# Mutating a nanobody against a RelE/ParE family toxin

The target is a RelE/ParE family toxin from a type II toxin-antitoxin system in an unclassified Novosphingobium. The site spans a strand near its N-terminus and the helices that follow, with a mix of charged and hydrophobic side chains.

Target sequence: MPSFRITVAARYDLADIDDYSVERFGEEAAEAYARGLTEAFLFLTRYPLSGRLRPELPADTRCKTYRSHLIFYRFTDDTVFIQRILHHSQDAAAHLRP

Starting nanobody: QVQLQESGGGLVQAGGSLRLSCAASGTDFRIFYMGWYRQAPGKERELVAGILRRGITEYADSVKGRFTISRDNAKNTVYLQMNSLKPEDTAVYYCAVLAIRLGKPGDERRYWGQGTQVTVSS

Predicted starting complex, target first:
Amino acid sequence: MPSFRITVAARYDLADIDDYSVERFGEEAAEAYARGLTEAFLFLTRYPLSGRLRPELPADTRCKTYRSHLIFYRFTDDTVFIQRILHHSQDAAAHLRP
Amino acid sequence: QVQLQESGGGLVQAGGSLRLSCAASGTDFRIFYMGWYRQAPGKERELVAGILRRGITEYADSVKGRFTISRDNAKNTVYLQMNSLKPEDTAVYYCAVLAIRLGKPGDERRYWGQGTQVTVSS
Repeated sequence: MPSFRITVAARYDLADIDDYSVERFGEEAAEAYARGLTEAFLFLTRYPLSGRLRPELPADTRCKTYRSHLIFYRFTDDTVFIQRILHHSQDAAAHLRP
Repeated sequence: QVQLQESGGGLVQAGGSLRLSCAASGTDFRIFYMGWYRQAPGKERELVAGILRRGITEYADSVKGRFTISRDNAKNTVYLQMNSLKPEDTAVYYCAVLAIRLGKPGDERRYWGQGTQVTVSS
């Protein structure tokens, strides 16, 4: 069964999302948002090709929407690599370029 | 700086259990990610399990269902409960922490523990 991994960059994205969510909406909302992101990651382990392929991004990057954020990931060797989690207003190419 | 104190390693027979602990201490940091990596002789260090502040967890496929990671945020301590241990789990286990400096977004720091030996005999 596929699993997921979270890159260092994505861990930082999650920290920023959590800080913003707590400041804006409080601890309970931040907890609920994080739980939803976890469910989205698990969904991708079951359906790793469900995200839209983004050919302009490196390494067969796919994108899946969760609320106001886009989950950028790759699927290889039976593992979903969560690469970035960016607000939908951000420039994905600038943040995913090597 | 963040300081890490690991404990709980040792020698155990196959099928047995061990519980590893790692306590993180420091000032001016948020301890966001805590996890365990392991390194067997002649192999690269590999992820075993990790946990974020809000409880999102990740596991290596080889330990899924046997190992459980948890954390106590009040103590800044991460635990790895290792059940159904196999000789293949023999390695030095390292605590790993990702800490973000308060007031400096993007200033992330990785910290590693000294390592604790886990030996699983047949």

Numbering runs sequentially along each chain, without an antibody scheme. All structures and binding outcomes here were computed, not measured. Each step mutated the incumbent, the best design so far, and was compared with it.

## Step 1: I56P + R110K

With I56P + R110K, predicted binding was weaker. Ile56 in CDR2 had rested against the target's Phe4 and Thr38, whereas proline only grazed Ile6 and Thr38. In CDR3, Arg110 had sat near the target's like-charged Arg11, and lysine found no lasting partner. Hydrogen bonds from the binder's Tyr33 and Tyr59 also disappeared. Lost hydrophobic contact is a plausible cause, though neither mutation was tested alone.

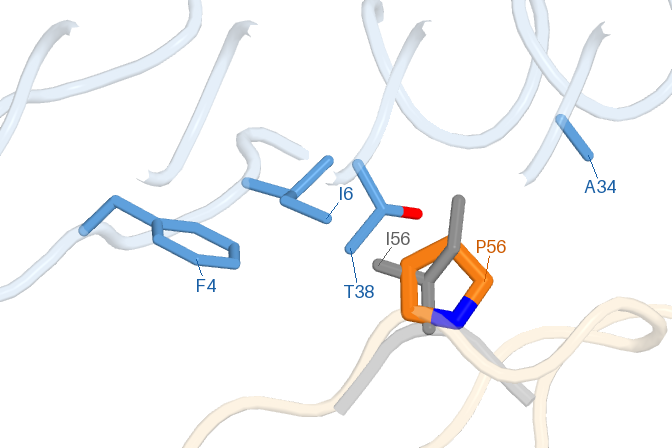
I56P beside the target's Phe4, Ile6 and Thr38, with the old side chain gray, the new one orange and target residues blue. Here and below, any dashes link polar atoms that lie close in one sampled model; the text counts only contacts that most of the models share.

## Step 2: Y33G + E58S

Computed binding went down sharply for Y33G + E58S, and the model could not place the nanobody reliably. Tyr33 in CDR1 had leaned on the target's Arg11 and hydrogen-bonded to it. Glu58 in CDR2 had formed a salt bridge with that arginine and a hydrogen bond to the Ile6 backbone. Glycine and serine probably left Arg11 poorly held.

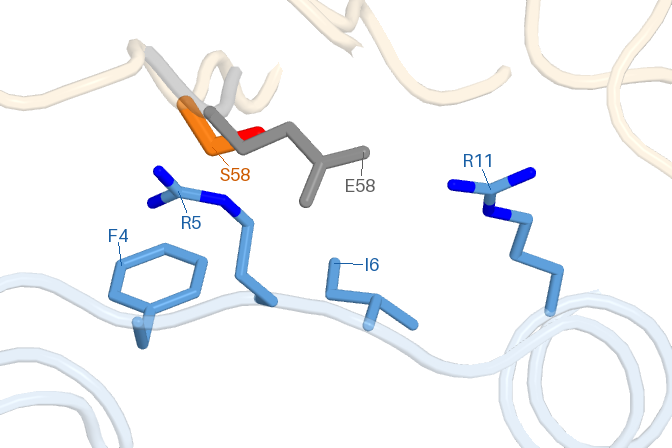
E58S laid onto the earlier pose, with the target's Phe4, Arg5, Ile6 and Arg11.

## Step 3: F32V + Y33R

F32V + Y33R greatly decreased predicted affinity, leaving no trustworthy pose. Phe32 in CDR1 had covered the target's Leu14 and Ala15. Valine has less reach, and arginine at 33 would bring a positive charge up to the target's Arg11. Either could have hurt.

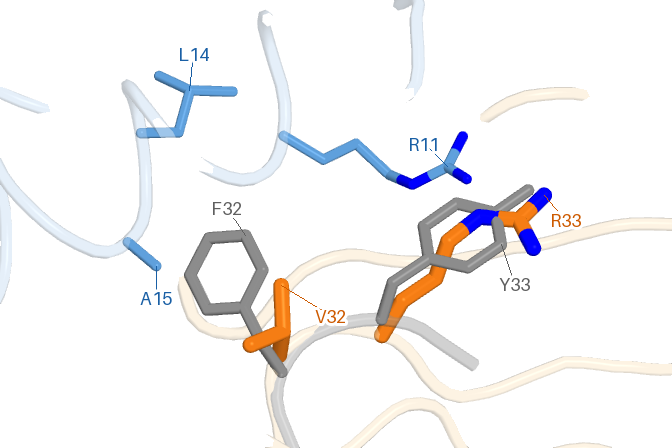
F32V + Y33R near the target's Arg11, Leu14 and Ala15.

## Step 4: R30N

R30N weakened predicted binding. Arg30 in CDR1 had formed a salt bridge with the target's Asp19, while the shorter, neutral asparagine made no consistent contact. A new bridge from the binder's Arg53 to Asp18 apparently did not compensate.

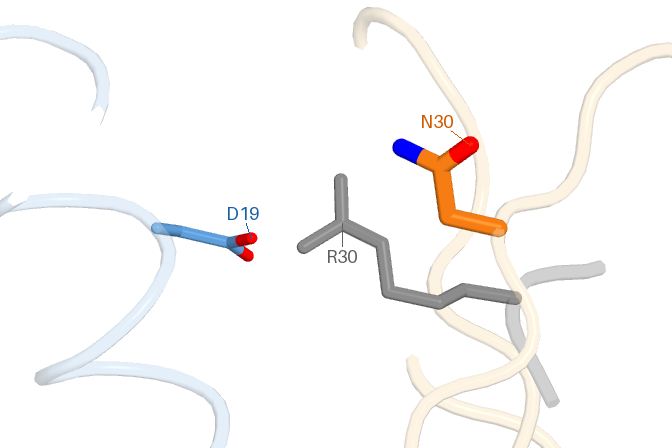
R30N and the target's Asp19.

## Step 5: F32E + R54D

For F32E + R54D, predicted binding was far weaker and the pose uncertain. Arg54 in CDR2 had paired with the target's Asp18, Glu27 and Glu31, so aspartate would likely be repelled there. Glutamate at 32 also put a charge where phenylalanine had met nonpolar side chains.

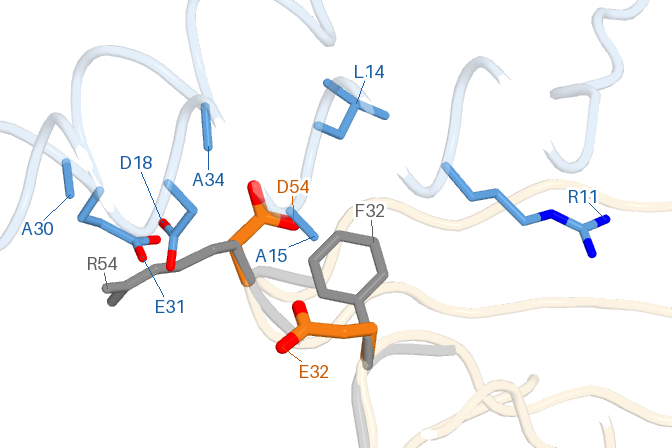
F32E + R54D laid onto the earlier pose, with the target's Leu14, Ala15, Asp18 and Glu31.

## Step 6: R30Y + R110V

Predicted affinity fell steeply with R30Y + R110V, and no dependable complex emerged. Tyrosine could not reproduce Arg30's salt bridge to the target's Asp19, while valine removed a positive charge near Arg11. Step 4 makes the loss of Arg30 the likelier culprit. The starting design remained the incumbent.

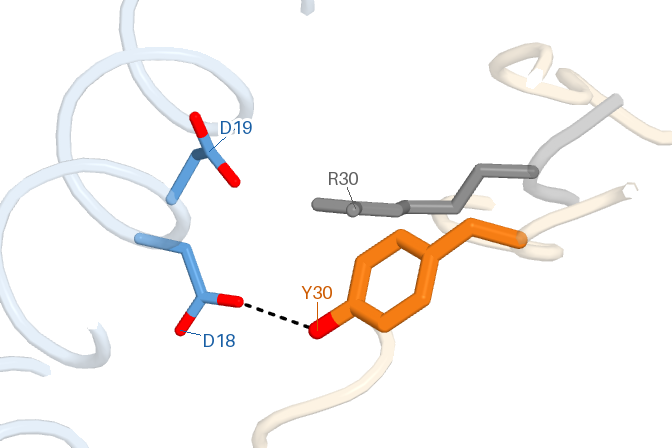
R30Y near the target's Asp18 and Asp19.

## Step 7: R54H

R54H increased predicted affinity and became the incumbent. Arginine's salt bridges gave way to a histidine that hydrogen-bonded to the target's Asp18 and nestled against Asp18, Glu31 and Ala34. The neighboring Arg53 picked up a bridge to Asp18, although Tyr59 lost its backbone hydrogen bond to the target's Arg5. A compact polar ring may fit here better, with Arg53 supplying the charge.

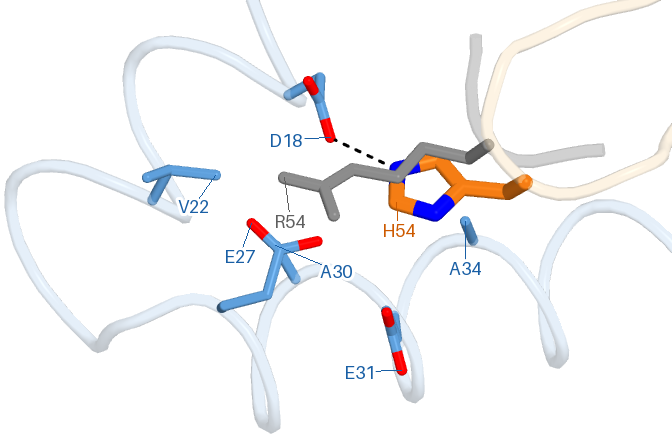
R54H among the target's Asp18, Glu27, Glu31 and Ala34.

## Step 8: H54Y

Computed binding went down with H54Y. Tyrosine kept histidine's hydrogen bond to the target's Asp18 and touched the same residues, and the binder's Gly106 and Glu108 even gained hydrogen bonds. The contacts do not explain the decline. His54 stayed.

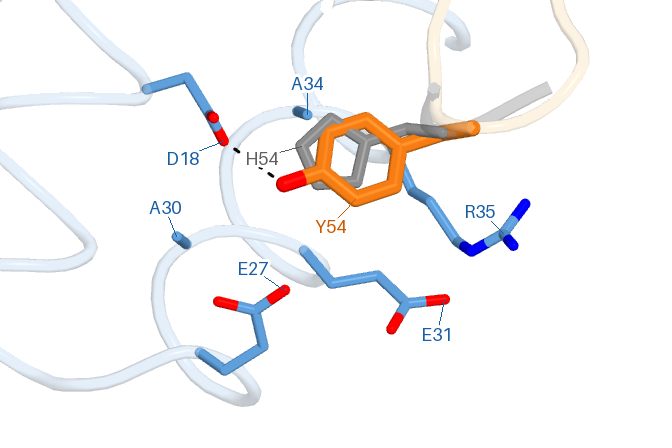
H54Y with the target's Asp18, Glu31 and Ala34.

## Step 9: F32M

F32M made predicted binding much weaker. Phenylalanine had lain across the target's Leu14, Ala15 and Asp18, but methionine missed Leu14. The binder's His54 also lost its close fit against Asp18, while Ile56 gained contact with Phe41. Being hydrophobic was apparently not enough at 32, and reaching Leu14 may matter.

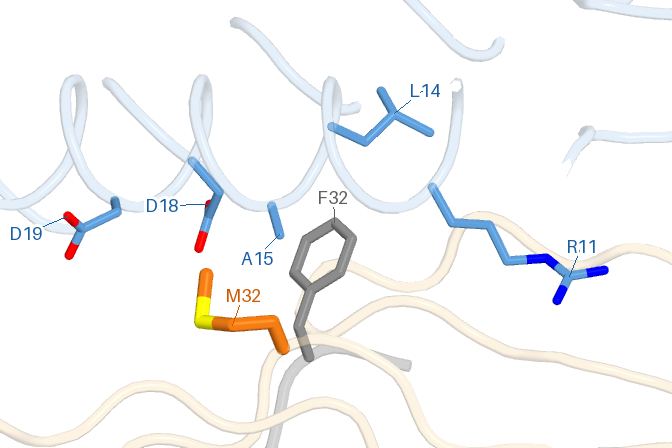
F32M over the target's Leu14, Ala15 and Asp18.

## Step 10: R30D

R30D brought a large decrease in predicted affinity, with no reliable placement of the binder. In the incumbent, Arg30 bridged to the target's Asp18 and Asp19. Reversing its charge presumably turned attraction into repulsion.

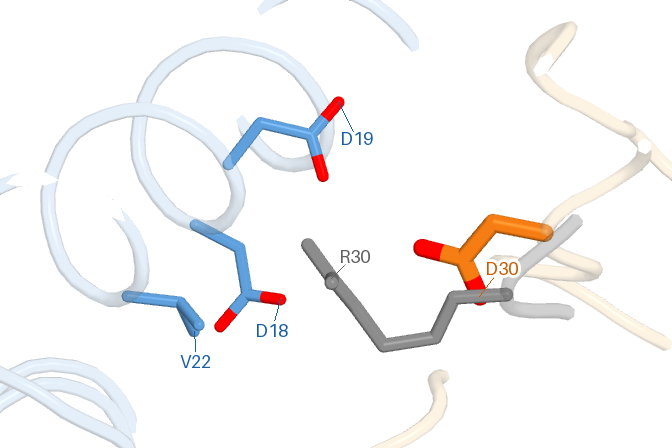
R30D near the target's Asp18, Asp19 and Val22.

## Step 11: F32I + E108R

Predicted binding was far stronger with F32I + E108R, and both mutations were carried forward. Isoleucine kept phenylalanine's contacts with the target's Leu14, Ala15 and Asp18. In CDR3, Glu108 had sat close to the negative Asp16 and Asp19. Arginine replaced that mismatch with a salt bridge to Asp16 while still touching Tyr12 and Ala15.

Elsewhere, the binder's Arg30 and Arg53 traded bridges to Asp19 and Glu27, respectively, for Glu31. Leu52 reached the target's Phe41, and His54 lost its hydrogen bond to Asp18. Relief of repulsion is an appealing explanation, but the credit cannot be divided between the mutations.

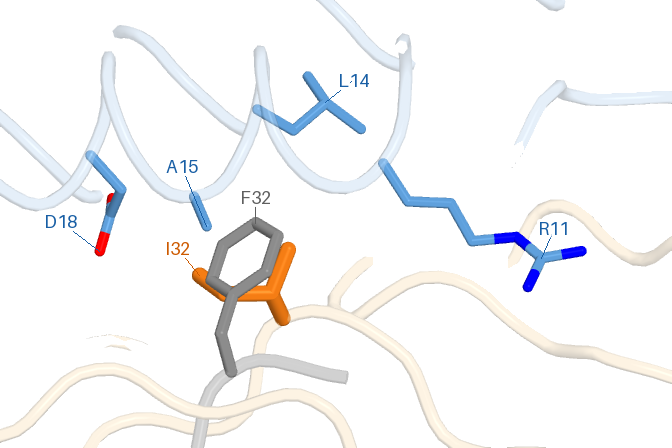
F32I against the target's Leu14, Ala15 and Asp18.

## Step 12: I32F + R108A

I32F + R108A sent computed binding down. The restored phenylalanine touched the same target residues as isoleucine, while alanine kept only Tyr12, giving up Ala15 and the Asp16 bridge. The binder's Leu52 also came away from Leu14 and Phe41. Position 108 remained free of negative charge, so removing Glu108 was probably not the whole story in step 11.

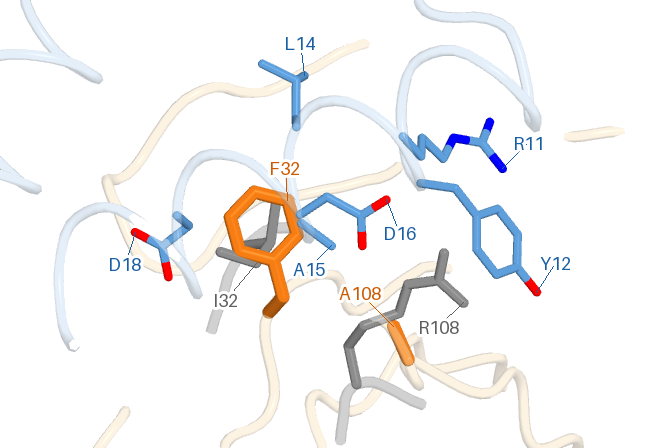
I32F + R108A with the target's Tyr12, Leu14, Ala15 and Asp16.

## Step 13: R30S + R108H

Predicted affinity decreased heavily for R30S + R108H. Arg30 had bridged to the target's Asp18 and Glu31 and lain against Val22, and serine held none of them. Histidine at 108 offered Asp16 only a hydrogen bond. The binder's Ile32 and Leu52 lost contacts too, suggesting that the damage spread into the hydrophobic patch.

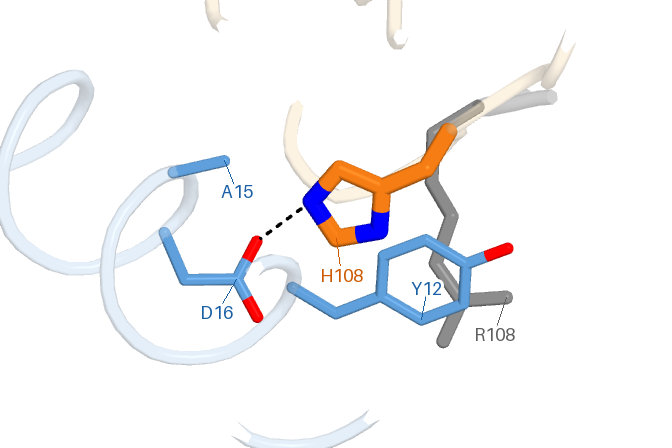
R108H near the target's Tyr12, Ala15 and Asp16, with the old binder laid onto the new pose.

## Step 14: R30Q

With R30Q alone, predicted binding was much weaker. Glutamine hydrogen-bonded to the target's Asp19 in place of arginine's salt bridges, and the nanobody shifted. Its Ile32 left Leu14 and Asp18 and met Tyr12, while Leu52 left Phe41 and met Arg11. Arg30's charge and reach seem to help hold the whole binder in register.

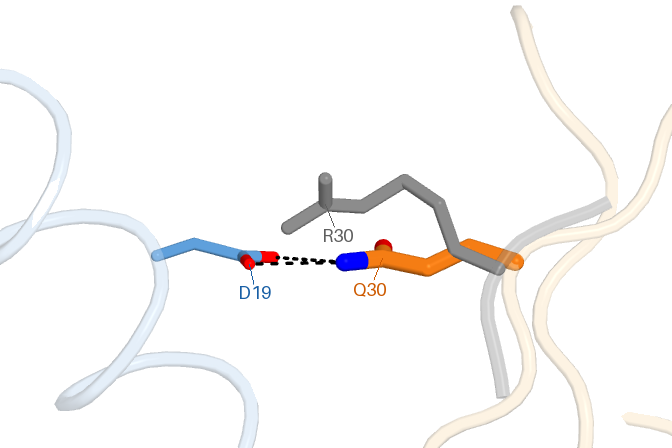
R30Q and the target's Asp19, with the old binder laid onto the new pose.

## Step 15: Y33M + E58I

Y33M + E58I drove computed binding far down and left the pose unresolved. Glu58 had bridged to the target's Arg5 and Arg11 and hydrogen-bonded to the Ile6 backbone, while Tyr33 also held Arg11. Hydrophobic replacements retain bulk but cannot supply those polar bonds, which likely explains the drop.

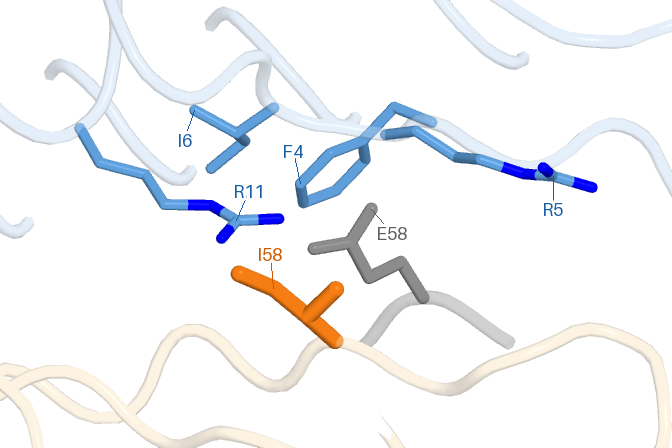
E58I beside the target's Phe4, Arg5, Ile6 and Arg11.

## Step 16: R108T + R110V

Predicted affinity increased with R108T + R110V, making this the incumbent. Threonine kept contact with the target's Tyr12 but gave up Ala15 and the Asp16 bridge. Valine only brushed Tyr12, yet removed the positive charge near Arg11. The binder's Arg30 also gained a bridge to Glu27. Less repulsion may have outweighed the losses, though neither mutation was isolated.

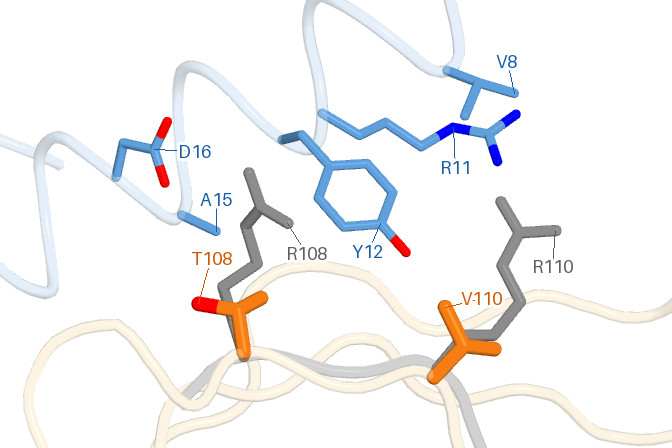
R108T + R110V near the target's Arg11, Tyr12, Ala15 and Asp16.

## The best design

The step 16 design came out on top, carrying F32I + R54H + E108T + R110V relative to the start. Its predicted binding was far stronger than the starting nanobody's, and its interface was modelled with confidence.

Final nanobody: QVQLQESGGGLVQAGGSLRLSCAASGTDFRIIYMGWYRQAPGKERELVAGILRHGITEYADSVKGRFTISRDNAKNTVYLQMNSLKPEDTAVYYCAVLAIRLGKPGDTRVYWGQGTQVTVSS

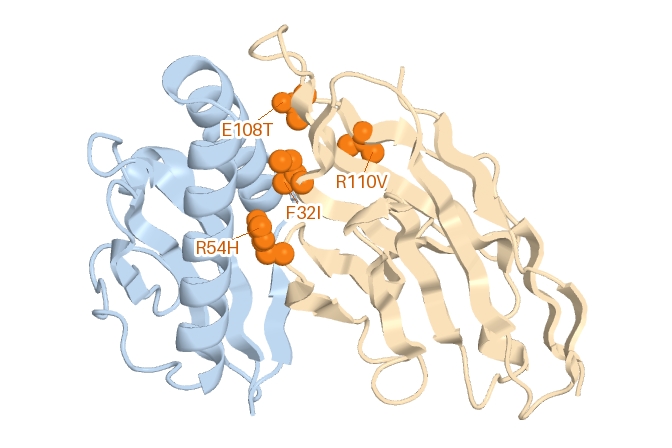
The final complex, with the target pale blue, the binder pale orange and side chains that differ from the start as orange spheres.

## What this target wants from a binder

The predictions favor arginine at binder position 30, reaching the target's acidic Asp18, Glu27 and Glu31. Every variant that replaced it had weaker predicted binding. Nearby, they favor histidine at 54 over arginine or tyrosine, with Arg53 alongside.

They also favor Tyr33 and Glu58 as polar partners for the target's Arg11, although neither was changed alone. Hydrophobic contact comes from isoleucine at 32, over Leu14 and Ala15, and from Leu52 and Ile56, against Phe4 and Phe41. At 108 and 110, the best design used small, uncharged side chains, so a salt bridge to Asp16 appears dispensable.

The predictions argue against methionine at 32 and an acidic residue at 30. More tentatively, they disfavor proline at 56, acids at 32, 54 or 108, and positive charge close to the target's Arg11.